# Designing a minibinder against a MerR regulator

A binder for this site on a MerR-family DNA-binding transcriptional regulator from Micrococcales faced a problem of mixed chemistry. Lysine and arginine lay beside aromatic rings, small hydroxyl-bearing residues and exposed backbone. Covering such a surface can bury nonpolar groups, but it also strips water from polar ones, which then need new partners.

The target sequence, possibly a single domain of the protein, was: MLIGDLAAAAGVTAKTIRFYESAGVLPMPARQASGYREYDHRAVDRLAFVKAAQAAGLTLAEVVEVVSARESSGAPCEHVAAVLAQHASELEQRIAELTALLAQVRQLGDRAKTLNPSECTPSQVCHLIPVP

The starting binder, 94 residues long, was: DEELSEEEDEFYDRFFEIMFRLYENAGSEEEADEVMRRLRELFEEDDDFSENAEVADEFFDQAEEIIREFATDAEILDELIDELEELRQFFLNQ

Structure prediction before any mutation:
């Protein structure tokens, strides 16, 4: 497939694909007789992995290391496992924070159902949101 | 079309050659990572700057800021800025 097809399939732009190639995240593609870049489904899978890894907080250098190791040996390294474990822990903490926020929003909504309309005045900030 | 024009392809080759030299000559691994993060942010904008000269100028201004912030010596700074400006003129004169 051509770069535009890869971009559409991976949900990125052609310029992002070119950026990843220059950074060493993607290998340089084969060329057609026309000179155009030719990609296969492995490139789509790699882009999906790269996007997930960066969203999990891996640096571009770490992504290059992981991609290179998988292509060479296919064995994960202790560094990748440690980075992933750290990022999983950070995600668990973020989930806990969002869960607490959701509970707070729901509690405010419940208070709104019992609010006496005469207690709200145009000149005051709504008392639904607690201020210390 | 599903393919880059020859001009677009040449632009990316030249642009990333400039920024890759900045990356390779960064003062630390942390600065190198920051260069790449700044570049990623610059390319996350989906604007087609080929159709808008003001957007294109802003893109090149941001690239210049990255070079000035992370270049490790005056010779590298001057070389990369000169090459970026040549590329800006090539792009804007299309």
């Amino acid at each position: 497939m051509l770069i535009g097809d890869l971009a559409a399939a991976a949900g990125v732009t052609a310029k992002t694909i070119r950026f990843y190639e220059s950074a060493g995240v993607l290998p340089m593609p084969a060329r057609q007789a026309s000179g155009y870049r030719e990609y296969d489904h492995r490139a789509v899978d790699r882009l999906a992995f790269v996007k997930a890894a960066q969203a999990a907080g891996l640096t571009l250098a770490e992504v290059v290391e992981v991609v290179s190791a998988r292509e060479s040996s296919g064995a994960p390294c202790e560094h990748v496992a440690a980075v992933l474990a750290q990022h999983a822990s950070e995600l668990e903490q973020r989930i806990a924070e969002l869960t607490a926020l959701l509970a707070q929003v729901r509690q405010l909504g419940d208070r709104a159902k019992t609010l006496n309309p005469s207690e709200c005045t145009p000149s005051q900030v709504c008392h639904l949101i607690p201020v210390p | 079309d599903e393919e880059l024009s020859e001009e677009e392809d040449e632009f990316y080759d030249r642009f990333f050659e400039i920024m890759f030299r900045l990356y390779e000559n960064a003062g630390s691994e942390e600065e190198a990572d920051e260069v790449m993060r700044r570049l990623r942010e610059l390319f996350e904008e989906d604007d087609d700057f080929s159709e808008n000269a003001e957007v294109a100028d802003e893109f090149f201004d941001q690239a210049e800021e990255i070079i000035r912030e992370f270049a490790t010596d005056a010779e590298i700074l001057d070389e990369l800025i000169d090459e970026l400006e040549e590329l800006r003129q090539f792009f804007l004169n299309q």

All structures and binding outcomes here were predicted by computer, and none was measured. The starting binder had no reliable placement on the target. In each round, substitutions chosen by a script were made in the current lead, meaning the best design up to that point, and the variant was compared with it.

Round 1. D13Y, in the binder's first helix, came out behind in the prediction. It exchanged a small acid for a large, neutral aromatic side chain. Neither version settled into a dependable binding mode, so there were no contacts to explain the difference. The starting design remained the current lead.

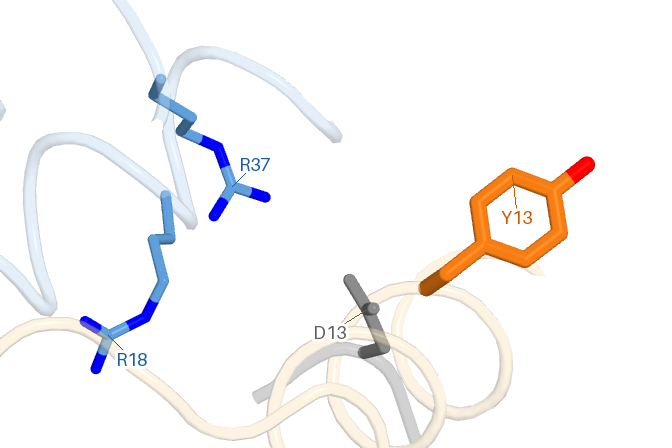
D13Y is shown with target R18 and R37, with the old side chain in gray, the new one in orange and the target's residues in blue. These views use one predicted model apiece and draw its polar contacts as dashes; the text goes by what most predictions agree on, which may be fewer bonds.

Round 2. R40E, in the second helix, brought a predicted gain. With arginine here the complex had been ill defined; with glutamate, position 40 lay against target F19 and Y20 and hydrogen-bonded to Y20 and Q54. A carboxylate can accept hydrogen bonds from a tyrosine hydroxyl and a glutamine amide while the carbons behind it rest on a ring. That fit, perhaps helped by removing positive charge near a basic surface, probably anchored the helix. R40E was carried forward.

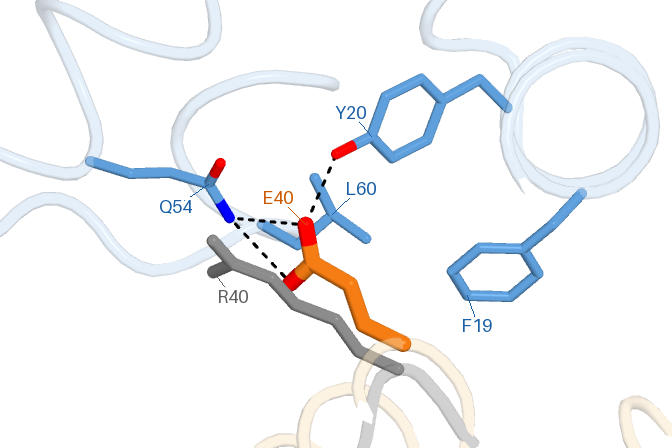
R40E is shown with target F19, Y20, Q54 and L60.

Round 3. With E3Y/F49Q, both in binder loops, predicted affinity fell. Y3 touched target Y36, as the glutamate had, but Q49 did not keep the phenylalanine's contact with target K15. The backbone hydrogen bonds from binder E45 and D47 to K15 also disappeared, as did the contact of binder M36 with target F19. The loop around K15 may have loosened, although either substitution could have been responsible. The pair was discarded.

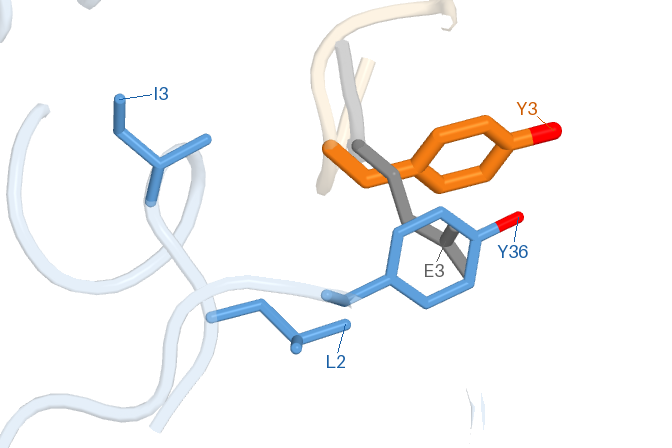
E3Y is shown with target L2, I3 and Y36.

Round 4. E3Q left predicted affinity about level. Glutamine preserved the contact with target Y36 and added a hydrogen bond to it, while binder E2 gained contact with target L2 and a backbone hydrogen bond with I3. Exposed hydrogen bonds often do little more than replace those made with water, which may be why these added so little. The current lead stood.

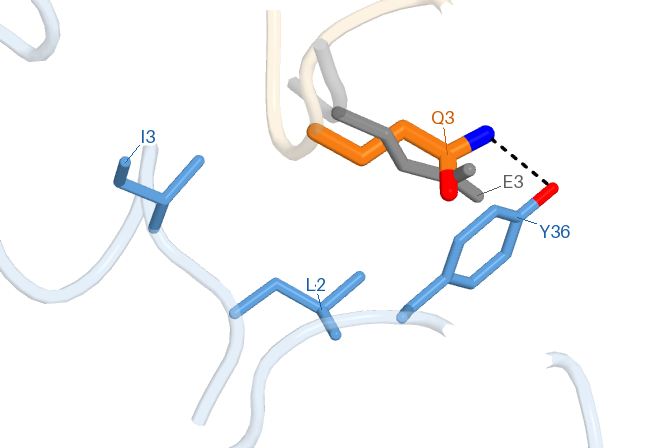
E3Q is shown with target L2, I3 and Y36.

Round 5. E3G/D9N caused a large predicted loss. Binder E3 had rested on target Y36, and D9, in the first helix, had formed salt bridges with target R18 and R37; the variant could no longer be placed reliably. Asparagine has nearly the shape of aspartate but lacks its charge, so losing the arginine pairing was a plausible cause. Glycine also removed a side chain and made the loop more flexible, however, and the effects could not be separated. Neither was kept.

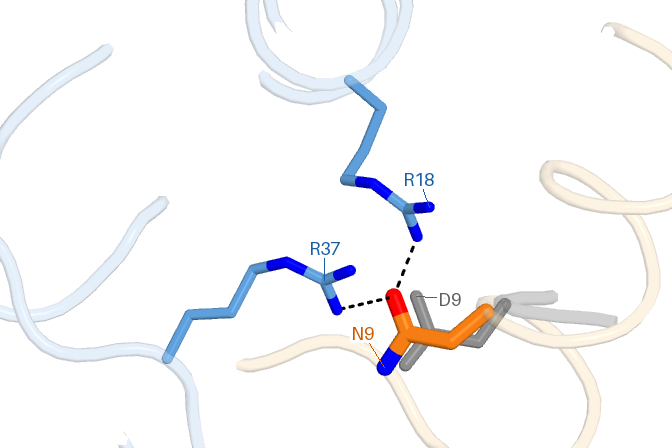
D9N is shown with target R18 and R37.

Round 6. D33G, in the second helix, made no appreciable difference to the prediction. The aspartate had only grazed target T59 and A61, and glycine made no lasting contact. Elsewhere, binder M36 reached target A23 and E40 reached L60, while several interactions lapsed, including the hydrogen bond from E40 to target Y20. Position 33 appeared peripheral, and that hydrogen bond seemed not to be the whole basis of the predicted gain in round 2. The aspartate stayed.

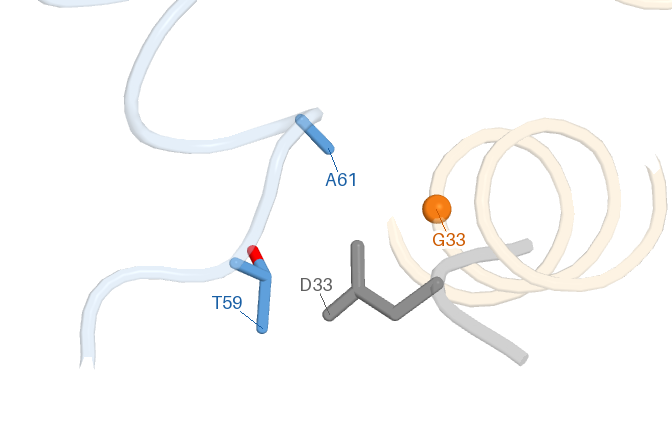
D33G is shown with target T59 and A61.

Round 7. Y12L, in the first helix, came out far ahead in the prediction. Leucine lay against target K15 and R18, just as tyrosine had. Around it, binder L4 gained contact with target A14 and E8 formed a salt bridge with K15, although E45 lost its backbone hydrogen bond to that lysine. Lysine and arginine have hydrocarbon stems, and a compact aliphatic side chain may have fitted against them better than a long ring. This was an inference, since the unchanged partners did not account for so large an effect. Y12L joined R40E in the current lead.

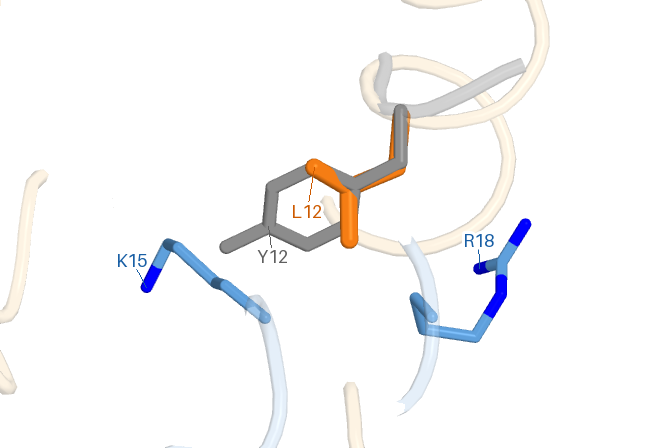
Y12L is shown with target K15 and R18.

Round 8. Predicted affinity fell sharply with E3Y/F49E. Y3 retained the contact with target Y36, but E49 made no steady contact where phenylalanine had touched target K15, despite carrying a charge opposite to the lysine's. K15 also lost its salt bridge with binder E8 and its hydrogen bond to the D47 backbone. As in round 3, a polar residue at 49 may have unsettled this region, but both variants also carried Y3, so the cause remained open. The pair was dropped.

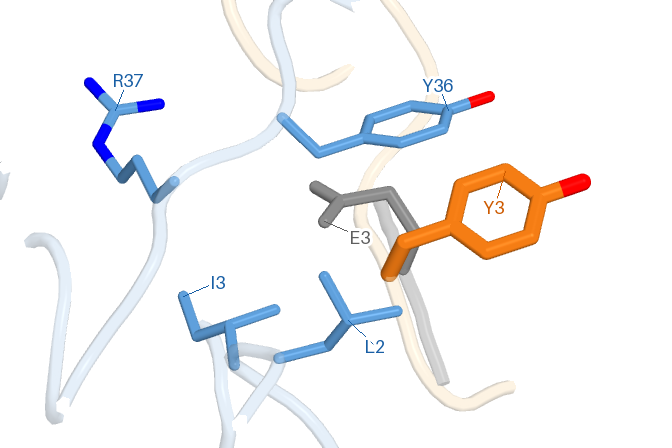
E3Y is shown with target L2, I3, Y36 and R37.

Round 9. E2N/F20M finished roughly even with the current lead in the prediction. N2 kept the backbone hydrogen bond with target G4, touched L2 and D5, and removed a like-charge approach to D5. In the first helix, M20 only brushed target F19, S22 and A23, which phenylalanine had covered more fully, while binder M36 and E40 picked up contacts with target A23 and L60. These shifts may have cancelled, or each may have been minor. Neither substitution was adopted.

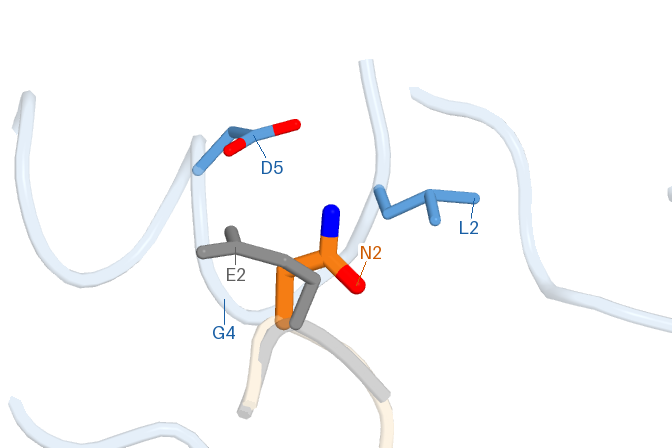
E2N is shown with target L2, G4 and D5.

Round 10. D9K/F49Q fell far behind in the prediction. No trustworthy complex remained in place of the one in which binder D9 had paired with target R18 and R37 and F49 had touched K15. Lysine would bring positive charge toward those arginines, making repulsion a likely contributor, although F49Q could also have played a part. Both were set aside.

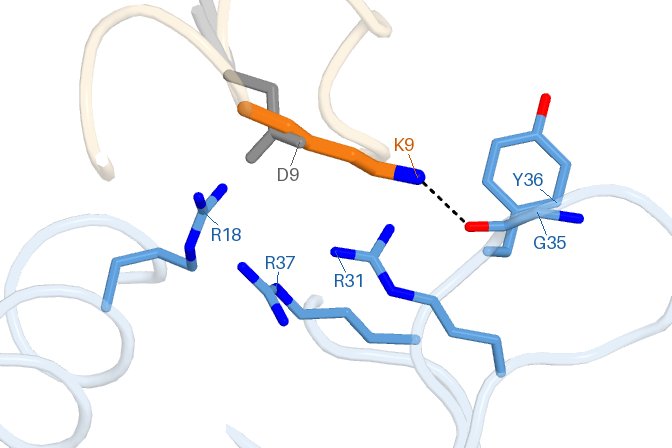
D9K is shown with target residues including R18, Y36 and R37.

Round 11. D13W produced a large predicted loss. Binder D13 had formed a salt bridge with target R18, and with tryptophan the binding mode became uncertain. This single substitution showed that the prediction was sensitive to position 13. Together with D13Y in round 1, it suggested that a large ring was a poor replacement for the acid, whether through lost charge, crowding or both. D13 was retained.

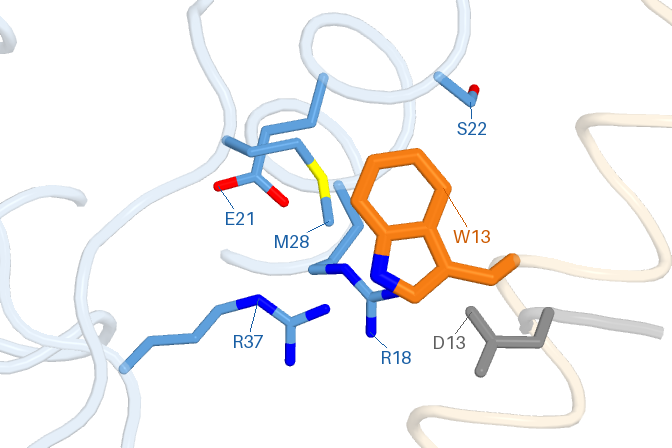
D13W is shown with target residues including R18, S22 and R37.

Round 12. For L4F/F16L, the prediction was essentially unchanged. In the binder's N-terminal loop, F4 kept the leucine's contacts with target I3, A14 and R18 and extended to K15. In the first helix, L16 still met target F19 and S22 but no longer reached R18. Nearby polar contacts were traded, with binder E8 losing its salt bridge to K15 and E45 regaining a backbone hydrogen bond there. The positions seemed to tolerate this exchange of hydrophobic shapes, at least in combination, and the current lead was unaltered.

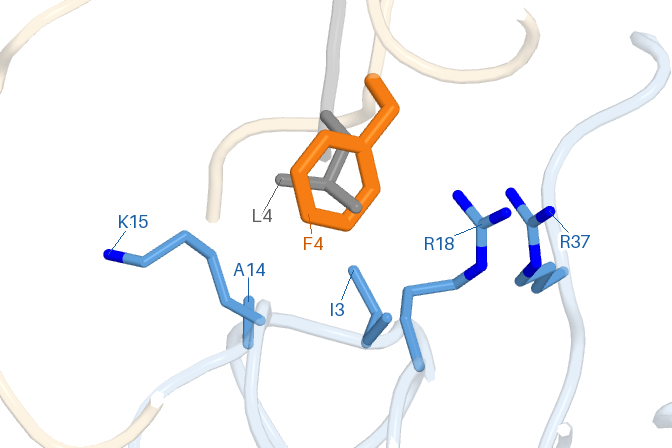
L4F is shown with target I3, A14, K15, R18 and R37.

Round 13. E2K gave neither a predicted gain nor a loss. Lysine turned the like-charge approach to target D5 into a salt bridge, touched L2 and preserved the backbone hydrogen bond with G4. Ion pairs at a flexible chain end are often worth little. The backbone bond, shared by the glutamate, asparagine and lysine versions, did not seem to depend on the side chain. E2 stayed.

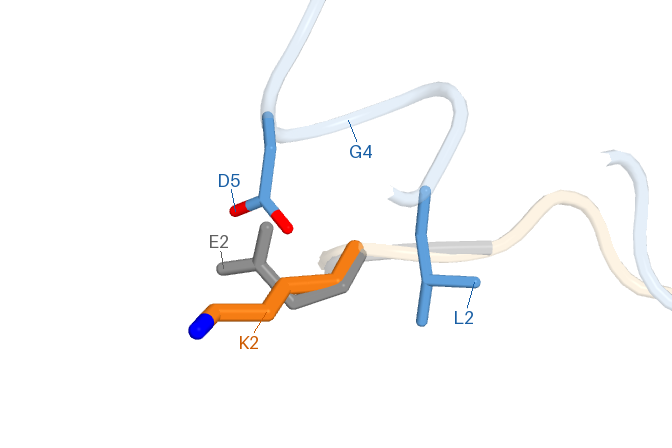
E2K is shown with target L2, G4 and D5.

Round 14. Predicted affinity rose with E3Q/F43M. Q3 again added a hydrogen bond to target Y36. In the second helix, M43 kept the phenylalanine's contacts with target K15 and F19 and its backbone hydrogen bond to T13, while a backbone bond to T16 gave way to packing against that residue. Binder D9 and E45 gained backbone hydrogen bonds to target R18 and K15, respectively, and K15 lost its bonds to binder E8 and the D47 backbone. E3Q alone had been neutral in round 4, hinting that flexible methionine fitted this spot better. That comparison preceded Y12L, however, so the credit stayed with the pair, and both were carried forward.

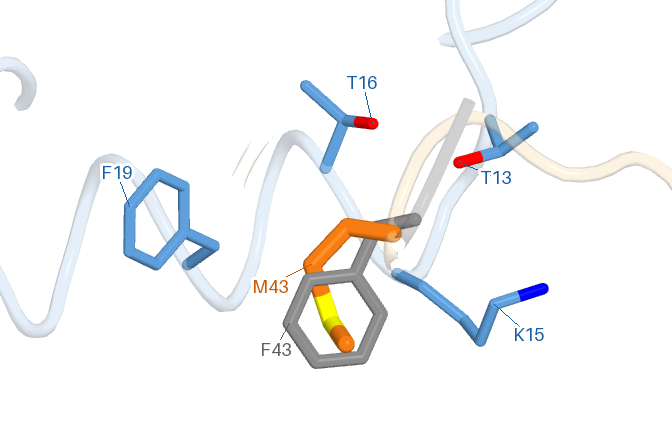
F43M is shown with target T13, K15, T16 and F19.

Round 15. F20M/D47R left the prediction about where it was. M20 still touched target F19 but withdrew from S22 and A23, and binder M36 took up contact with A23. In the loop, R47 only skimmed target K15, with which the aspartate had formed a salt bridge, and binder F49 also lost contact with K15. Since even a charge reversal was tolerated, this ion pair was probably dispensable. The pair was not adopted.

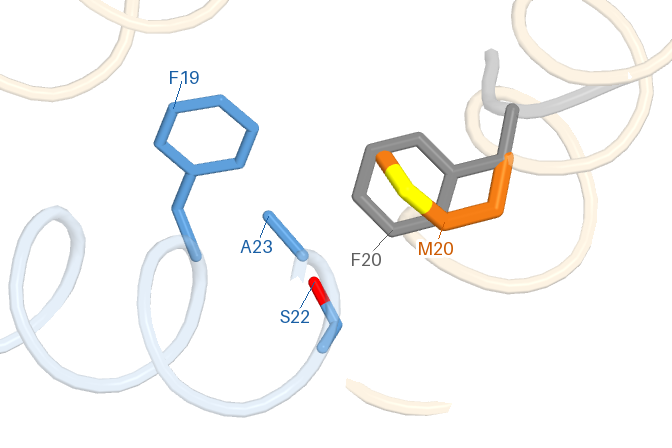
F20M is shown with target F19, S22 and A23.

Round 16. E44A, at the end of the second helix, was about neutral in the prediction. Glutamate had rested against target T16, whereas alanine made only glancing contact with T13 and T16. The contact of binder F49 with target K15 and the backbone bond from D9 to R18 also lapsed, suggesting that neither these nor the long side chain at 44 were essential. E44 was retained.

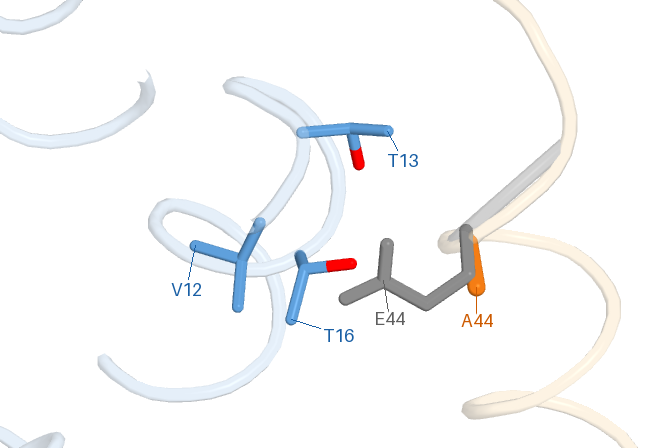
E44A is shown with target V12, T13 and T16.

The best design overall was the one from round 14, carrying E3Q/Y12L/R40E/F43M. It came out far ahead of the start in the prediction and had a confidently modelled interface.

Its sequence was: DEQLSEEEDEFLDRFFEIMFRLYENAGSEEEADEVMRRLEELMEEDDDFSENAEVADEFFDQAEEIIREFATDAEILDELIDELEELRQFFLNQ

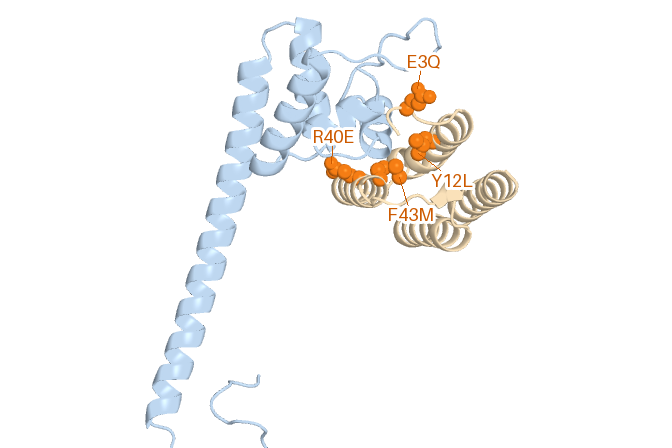
The whole final complex is shown with the target in pale blue, the binder in pale orange and the side chains that differ from the start as orange spheres.

The predictions favored a binder that answered each part of this target with matching chemistry. Acids at binder positions 9 and 13 paired with target R18, and D9 also reached R37. The evidence was direct for position 13, whereas position 9 was only ever changed in pairs. Leucine at 12 suited target K15 and R18 far better than tyrosine, and glutamate was preferred to arginine at 40, beside target Y20 and Q54. Nonpolar side chains at binder positions 16, 20, 36, 39 and 43 surrounded target F19, with methionine at 43 favored in combination with glutamine at 3. Another nonpolar residue, at 4, covered target I3 and A14.

The predictions argued against large aromatics at 13, tyrosine at 12, arginine at 40 and, with less certainty about the cause, a neutral or positive residue at 9. Phenylalanine was the cautious choice at 49, since every variant with a polar residue there came out behind, though always alongside another substitution. Positions 2, 33, 44 and 47 tolerated the changes tried, and extra polar contacts at the binder's N-terminus did not by themselves raise predicted affinity.